Side-chain swaps in a minibinder against PTS transporter subunit EIIA

The target is the bacterial PTS transporter subunit EIIA, or a domain of it: MKTEELREYFQESLCIFNLQARDKKSALEEMVDRISRECRLKDRDIILEMLLNRESLGSTAIGKGVAFPHGRTLAIQELTVLFARSADGVNFDSLDKKPTHLFFLIIAPPQDKENLYLQVLGCVVELIKNASKRRKLMEVTSFPELQAIFDS

The starting binder is: MSEEEEKRELERELEEISRILSRIYRRYYEAAKTDPEKREFLANITDILAAVIFAKFAIDSDLEIAKEMLERIKRSFRRLLRRLRRLER

Predicted complex (target, then binder):
């Protein structure tokens, strides 16, 4: 999967360019609340609990100011991706003990025939390995700007 | 061992784990469609494969974090292999 193909998985309504939360639980709540509202999900608490349980096994904030909250649940019907940016930073229990500014939340149903979940995850990780693109993401404030980074 | 040699060794260990898990995933894919226990087993494989992706990223950003992640991956991998033995009885 090429990075320009990522644009097919991100929707404007599932992008938060100014995440308000300051800690892990409130950040996950803010992101899950956006997904639940926009995707009309009834099981918001099940999704939130799944993400918190996954985080308890080891932080998905692995350095460079980025986190990848992720998991699988029957509460979701199809692969769902959310982008979030925090200008001020979130205490997300990062392994490097620094604030987290970029979030790629990736959730999918348990059955994933094509490993699309892992393909998207791997592609996002490849995108943020690029220091130039990572710096641009740190300053992105609109969906067209985000899409332009995928295409570059 | 130099830092570059350590990075290459971590990459080789992660790639080996990834290759083994991918093979096991393909082996059980069809059975998991009708077997909840095998379905959960494949989900565990996917979680470890995601961790491998993150550890490969960490190698370039913080080698000590990557080493810690590899140790966690190895523990999960060993636990999964013990479960595999029970599934195959």
């Amino acid at each position: 999967m090429k990075t320009e193909e990522l644009r097919e998985y991100f929707q404007e309504s599932l992008c938060i360019f100014n995440l308000q939360a300051r800690d892990k639980k409130s950040a996950l709540e803010e992101m899950v609340d956006r997904i639940s509202r926009e995707c009309r999900l009834k099981d918001r608490d099940i999704i939130l609990e799944m993400l918190l349980n996954r985080e308890s096994l080891g932080s998905t904030a692995i350095g460079k100011g980025v986190a990848f909250p992720h998991g699988r649940t029957l509460a979701i019907q199809e692969l769902t991706v959310l982008f979030a940016r925090s200008a001020d930073g979130v205490n997300f229990d990062s392994l490097d003990k620094k604030p987290t500014h970029l979030f790629f939340l990736i959730i999918a149903p348990p059955q994933d025939k094509e490993n699309l979940y892992l393909q998207v995850l791997g592609c996002v990780v490849e995108l943020i390995k690029n220091a130039s693109k990572r710096r641009k993401l740190m300053e992105v404030t609109s969906f067209p700007e985000l899409q332009a980074i995928f295409d570059s | 061992m130099s830092e570059e040699e350590e990075k290459r060794e971590l990459e080789r260990e992660l790639e080996e784990i990834s290759r083994i898990l991918s093979r096991i995933y393909r082996r059980y894919y069809e059975a998991a469609k009708t077997d909840p226990e095998k379905r959960e087993f494949l989900a565990n494989i996917t979680d470890i494969l995601a961790a491998v992706i993150f550890a490969k990223f960490a190698i370039d950003s913080d080698l000590e974090i990557a080493k810690e992640m590899l140790e966690r991956i190895k523990r999960s991998f060993r636990r999964l292999l013990r479960r595999l033995r029970r599934l195959e009885r």

All structures and binding effects described here are computed, and none is measured.

Is binding predicted to rise after the swap T46E in the starting binder?

Result: Yes, it rises in the prediction. In the binder's helix 2, Thr46 rests against target Tyr117 and Leu118. Glu46 keeps the Leu118 contact and forms a salt bridge with target Arg72, and this pairing of opposite charges probably explains the gain. The variant becomes the template, the best design so far, on which further swaps are made.

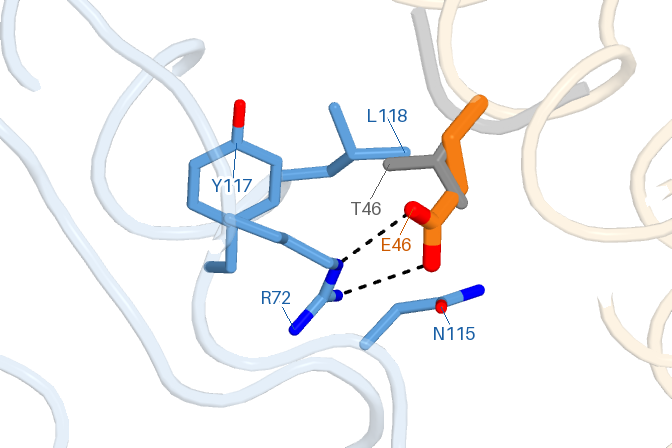
T46E beside target Arg72, Tyr117 and Leu118, with the old side chain gray, the new one orange and target residues blue. These views use one predicted model apiece and draw its polar contacts as dashes; the text follows the consensus of the predictions, so the two can differ.

Does the variant with E46P and D60Y hold the target more tightly?

Result: Seemingly not; its predicted grip loosens sharply. In binder helix 2, Tyr60 leans on target Lys129, which Asp60 only grazes, but Pro46 loses the salt bridge to target Arg72 and the contact with Leu118. Proline also tends to disrupt helices, making it the likelier culprit, though the swaps are not tested separately. Neither is kept.

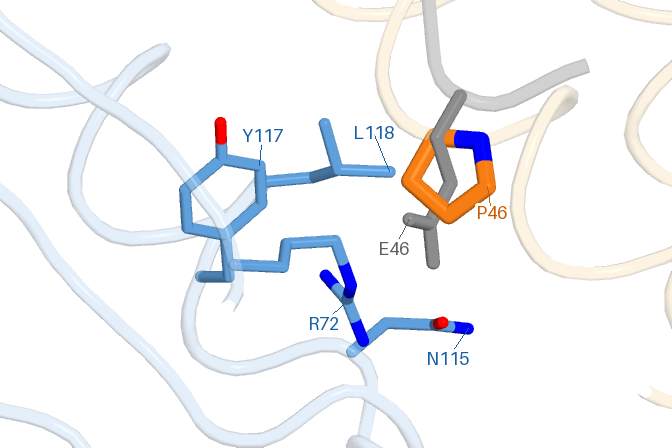
E46P beside target Arg72, Tyr117 and Leu118.

By your best estimate, does A32E strengthen, weaken or preserve binding?

Result: Weakens it, by this computed estimate. Ala32, in binder helix 1, brushes target Gln111, whereas Glu32 finds no lasting partner. Binder Phe57 gains a contact with target Gly63, so the contacts hardly explain the decline; a larger, charged side chain may fit poorly beside the Gln111 loop. Ala32 stays.

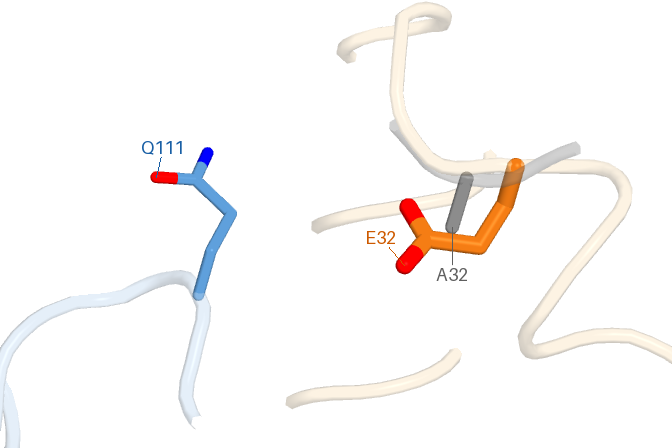
A32E near target Gln111.

Does computed binding rise after L49F?

Result: No, it stays flat. Leucine and phenylalanine at this position in binder helix 2 both lie against target Leu118, so the aromatic ring seems to add bulk without finding another partner. A new contact between binder Met69 and target Ile62 brings no clear benefit, and the template keeps Leu49.

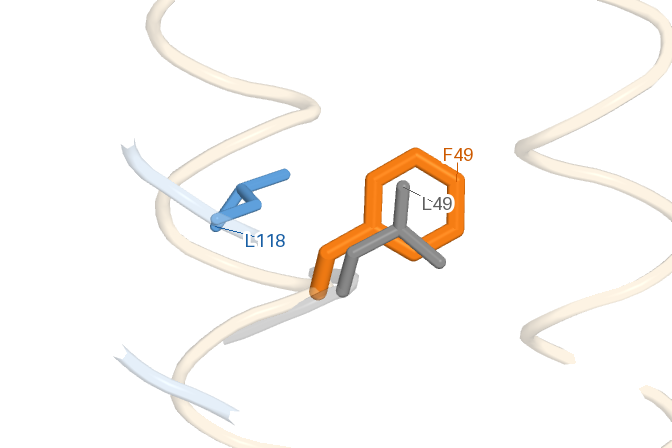
L49F beside target Leu118.

Does the variant with L42R and I53M hold on more tightly?

Result: Seemingly yes, as modelled. Both sites are in binder helix 2. Where Leu42 scarcely reaches target Gln111, the longer, polar Arg42 hydrogen-bonds to it and to the backbone of Pro110. Ile53 meets target Gly122 and Val125, while the flexible Met53 lies over Leu121 and Gly122. Binder Met69 also picks up target Leu95, and binder Leu49 eases off target Leu118. Either swap could be responsible, and both enter the template.

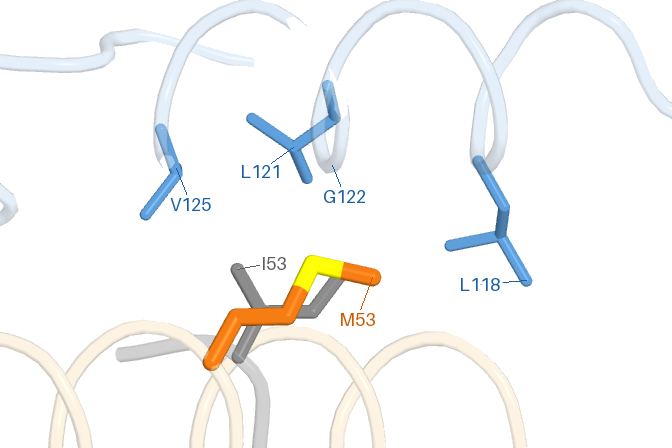
I53M among target Leu118, Leu121, Gly122 and Val125.

Would you expect E46L to strengthen, weaken or preserve binding?

Result: Weakens it greatly, by this prediction. Binder Glu46 pairs with target Arg72 while touching Tyr117 and Leu118. With leucine there, the binder cannot be placed reliably on the target, so no new contacts can be described. Leucine is similar in size but uncharged, which suggests that hydrophobic bulk is a poor substitute for the carboxylate. Glu46 stays.

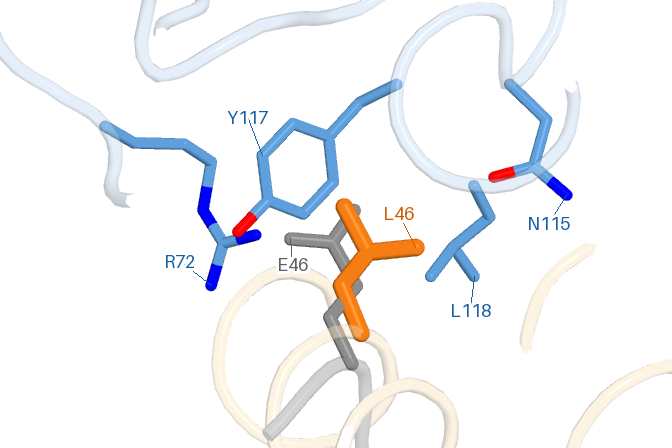
E46L with target Arg72, Tyr117 and Leu118.

Is binding predicted to rise after A32L and A50S?

Result: No, it is predicted to fall steeply. In the current template, binder Ala32 makes a backbone hydrogen bond to target Gln111, which Leu32 loses. Ala50, in binder helix 2, lightly touches target His70 and Leu121, and Ser50 hydrogen-bonds to His70. Binder Lys33 gains a backbone bond to Gln111, but binder Arg42 loses its bond there and sits near the like-charged target Arg72. Crowding at 32 or the cost of burying a hydroxyl at 50 could be at fault. Both swaps are dropped.

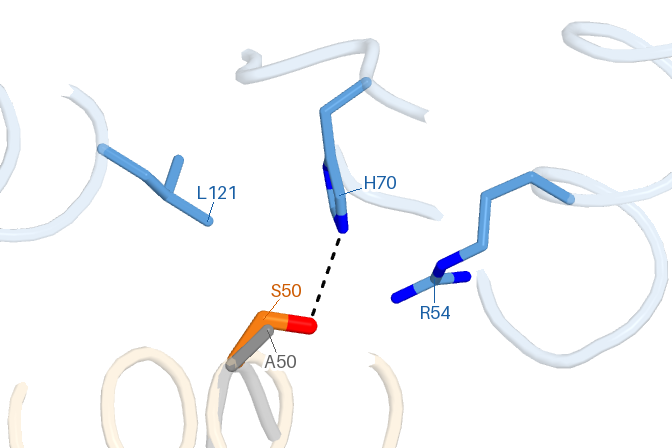
A50S near target Arg54, His70 and Leu121.

Does the variant combining Y29H, L49M, F57Y and I65L grip the target more tightly?

Result: Seemingly not; its modelled grip loosens. In binder helix 1, His29 lacks the hydrogen bond from Tyr29 to the backbone of target Asp112. In helix 2, Met49 meets target Leu118 more fully than leucine does, but Tyr57 loses target Lys64 while retaining Ile62, Ile128 and Lys129. In helix 3, Leu65 keeps target Leu95 and gives up Asp96. Binder Phe54 also leaves target Leu121. These scattered losses may add up, and the template is unchanged.

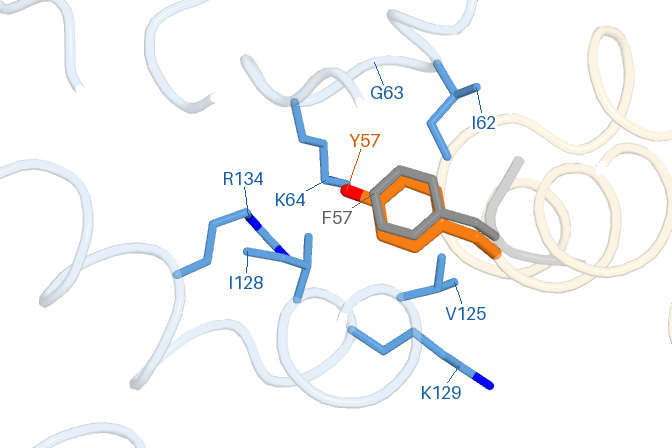
F57Y among target Ile62, Lys64, Ile128 and Lys129.

What is your best estimate for D47N with A51D: stronger, weaker or unchanged binding?

Result: Stronger, by this computed estimate. Neither Asp47 nor Ala51, in binder helix 2, has a consistent target partner. Asp51 now forms a salt bridge with target Arg54, and Asn47 skims target Arg54, Leu57 and His70. Moving the negative charge one helical turn plausibly lines it up with the arginine, although each swap's share is unknown. Both join the template.

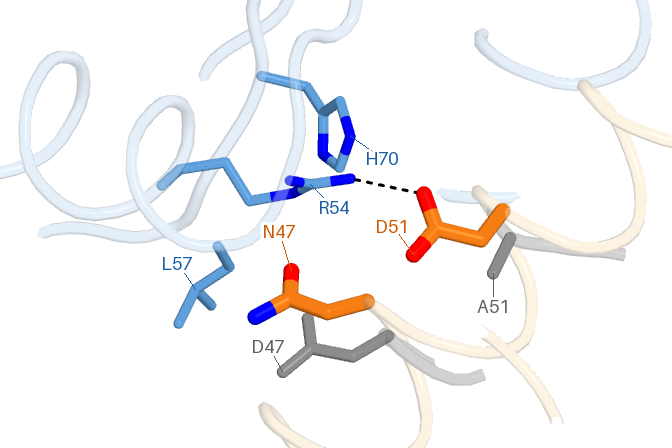
D47N and A51D near target Arg54, Leu57 and His70.

Does predicted binding rise after E15R, A58N, I59V and M69R?

Result: Yes, it rises. In binder helix 2, Asn58 hydrogen-bonds to the backbone of target Ile62, where alanine makes no lasting contact. In helix 3, Arg69 keeps methionine's contact with target Leu95 and adds hydrogen bonds to the backbone of target Ser59 and Ala61. Binder positions 15 and 59 stay off the interface, and binder Tyr29 loses target Asn115. Bonding to the loop's backbone may explain the gain, but no swap is isolated. All four are carried forward.

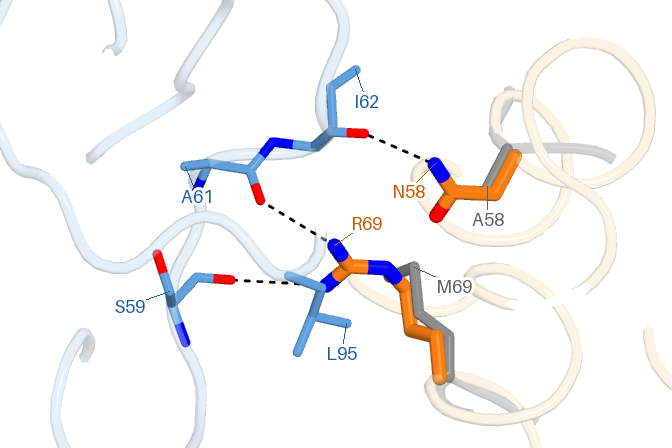
M69R and A58N beside target Ser59, Ala61, Ile62 and Leu95.

Does the variant with E3D and M53I hold the target more tightly?

Result: Seemingly not; its predicted grip stays similar. Binder position 3, in helix 1, has no steady partner either way. The restored Ile53 covers target Leu121 and Gly122, as methionine does, and adds Val125. Binder Leu49 and Phe57 gain hydrophobic contacts, while binder Ser61 loses target Lys64. Either hydrophobic side chain appears to serve at 53, and the template stands.

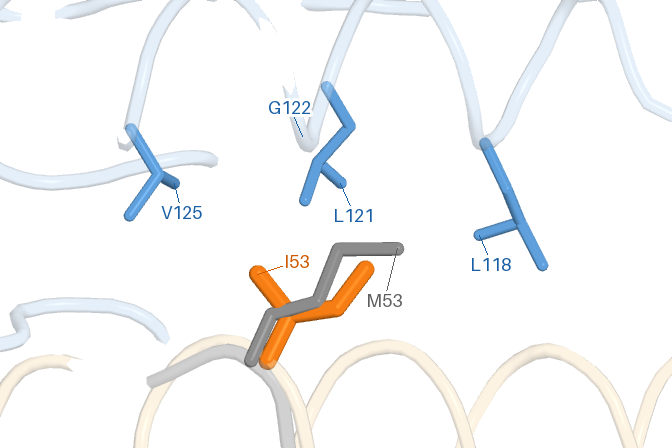
M53I among target Leu118, Leu121, Gly122 and Val125.

By your best estimate, does L70F strengthen, weaken or preserve binding?

Result: Preserves it, by this prediction. Neither leucine nor phenylalanine at this site in binder helix 3 engages the target, which probably explains the indifference, even though binder Met53 gains a contact with target Leu118. The swap is not kept.

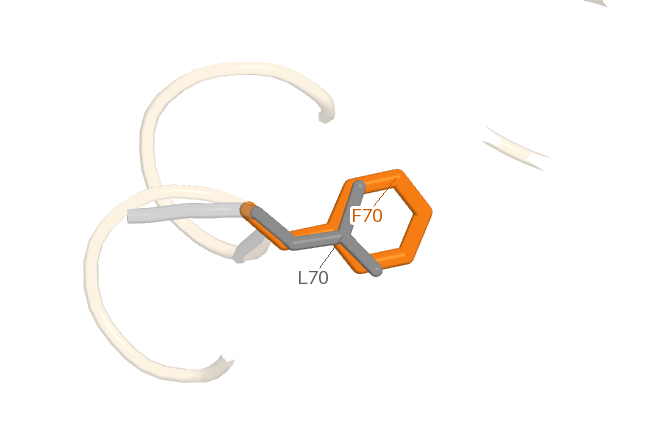
L70F, with no target residue near enough to be drawn.

Is binding expected to rise after E46W, D51Y, M53V and E68L?

Result: No, it falls in the prediction. Binder Trp46 spreads over target His70, Gly71, Arg72 and Tyr117 and hydrogen-bonds to Asn115, but cannot form glutamate's salt bridge. Binder Tyr51 likewise trades the salt bridge with target Arg54 for a hydrogen bond. Val53 meets target Leu118, Leu121 and Val125 but leaves Gly122, and Leu68, in binder helix 3, loses glutamate's contact with target Leu95. Contacts from binder helix 1 also rearrange. The missing charge pairs are a plausible cause, and none of the swaps is kept.

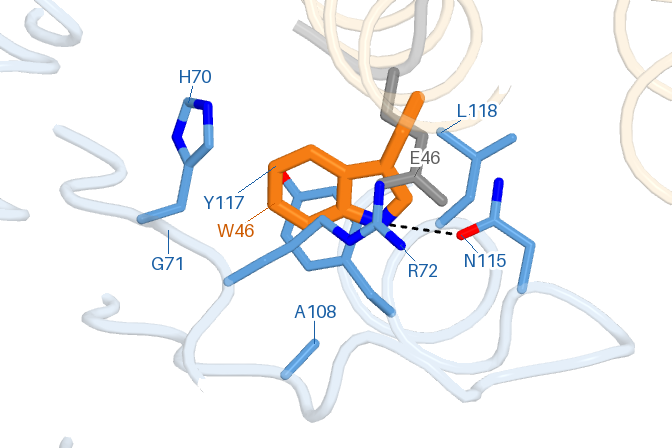
E46W among target His70, Gly71, Arg72, Asn115 and Tyr117.

Does the K33L variant hold on more tightly?

Result: Seemingly not; its computed grip stays similar. In binder helix 1, Leu33 rests on target Gln111 as lysine does and adds a backbone hydrogen bond to it. Binder Tyr25 gains target Leu118, and binder Tyr29 gains target Asp112 and Asn115, but binder Arg42 loses its bond to Gln111. The changes may cancel out. Lys33 stays.

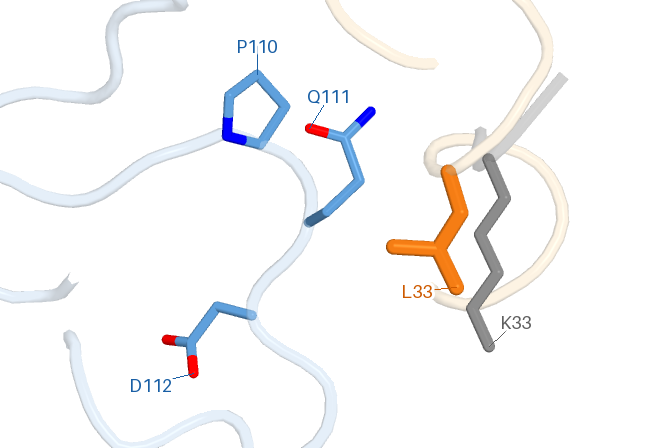
K33L beside target Pro110, Gln111 and Asp112.

Would you expect K33L together with R72K to strengthen, weaken or preserve binding?

Result: Preserves it, as modelled. Binder Leu33 again bonds to target Gln111, while binder Arg42 lets go of it and lies near the positive target Arg72. The binder's own Arg72, in helix 3, only grazes target Gly58 and Leu95, and lysine grazes just Leu95, so little seems to depend on it. Neither swap is adopted.

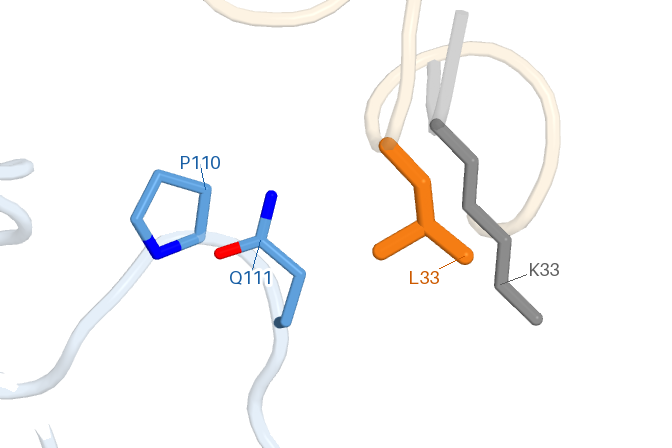
K33L beside target Pro110 and Gln111.

Does predicted binding rise after K33L and E68Y?

Result: No, it stays flat. Binder Leu33 keeps the contact with target Gln111, with the same gains at binder Tyr25 and Tyr29 and loss at Arg42 as for K33L alone. Binder Tyr68 lies against target Leu95 just as glutamate does, so its ring apparently adds little. The template stands.

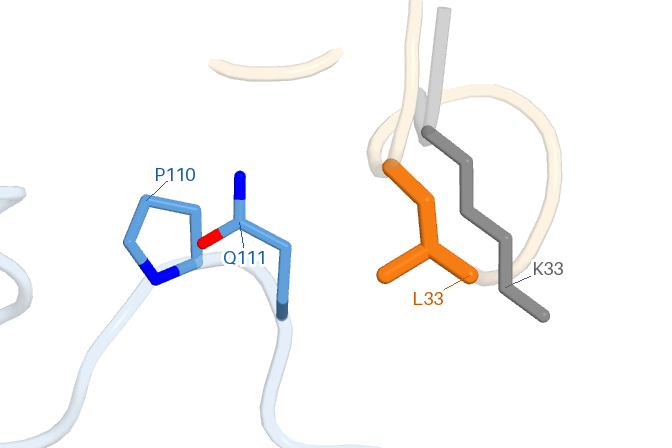
K33L near target Pro110 and Gln111.

Does the variant with S61N and S76N grip the target more tightly?

Result: Seemingly not; its predicted grip is much the same. Asn61, in binder helix 2, touches target Lys64 as serine does. Asn76, in helix 3, hydrogen-bonds to the backbone of target Leu57, where serine has no partner, and binder Arg72 settles against target Leu95. The new bond may only repay the cost of displacing water. Neither swap is kept.

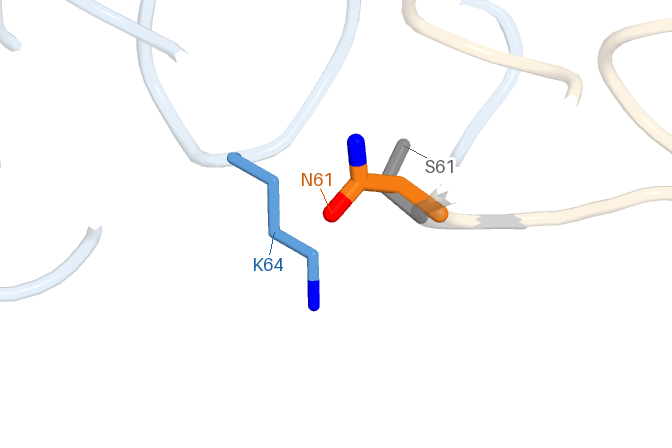
S61N beside target Lys64.

What is your best estimate for R42H with R69V: stronger, weaker or unchanged binding?

Result: About unchanged, by this computed estimate. Binder His42 loses arginine's hydrogen bonds to target Pro110 and Gln111. Binder Val69 loses those to target Ser59 and Ala61 and scarcely reaches Leu95. Meanwhile, binder Phe57 gains target Val66 and Val125, and binder Ser61 now hydrogen-bonds to target Lys64. Either these gains compensate, or the arginines matter less than their contacts suggest. The template is retained.

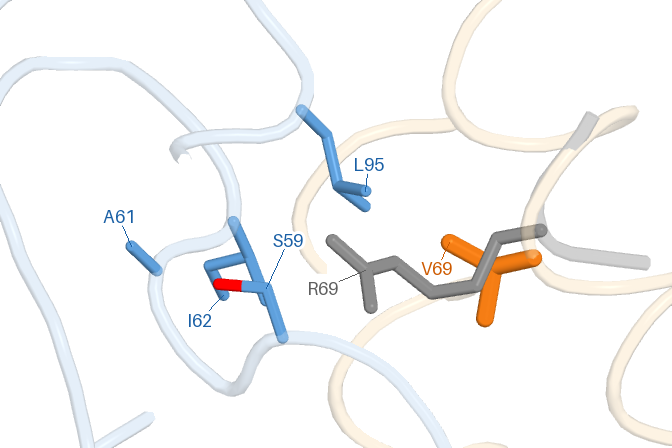
R69V near target Ser59, Ala61, Ile62 and Leu95.

The best design overall carries E15R, L42R, T46E, D47N, A51D, I53M, A58N, I59V and M69R. It is predicted to bind far better than the start, and its interface is modelled with confidence. Its sequence is: MSEEEEKRELERELREISRILSRIYRRYYEAAKTDPEKREFRANIENILADVMFAKFNVDSDLEIAKERLERIKRSFRRLLRRLRRLER

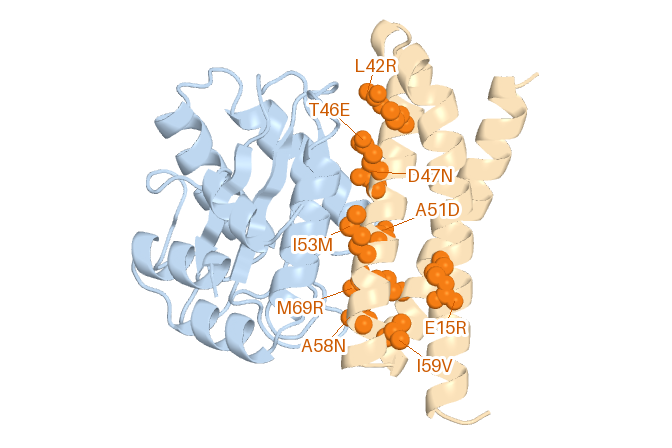
The final complex, with the target pale blue, the binder pale orange and side chains that differ from the start as orange spheres.

What does this target want from a binder?

The predictions favor a helix 2 that offers acidic side chains to the target's arginines. Glu46, facing target Arg72, has the clearest support, and Asp51, facing target Arg54, is favored together with Asn47. Further along, they favor a hydrophobic face: methionine or isoleucine at 53 over target Leu121 and Gly122, Phe54 (never varied) against target Ile62, Phe68 and His70, and Phe57 against target Ile62 and Ile128. Binder Ile65 adds a contact with target Leu95. Around this core, binder Arg42, Asn58 and Arg69 hydrogen-bond to the backbone of target loops, though the arginines can be replaced together at little predicted cost.

The predictions argue against giving up the acid at binder position 46 and against enlarging Ala32. Ala50 is also safer left alone, although its swap was tested only alongside another. Larger aromatic side chains at binder positions 49, 68 and 70 bring no predicted advantage.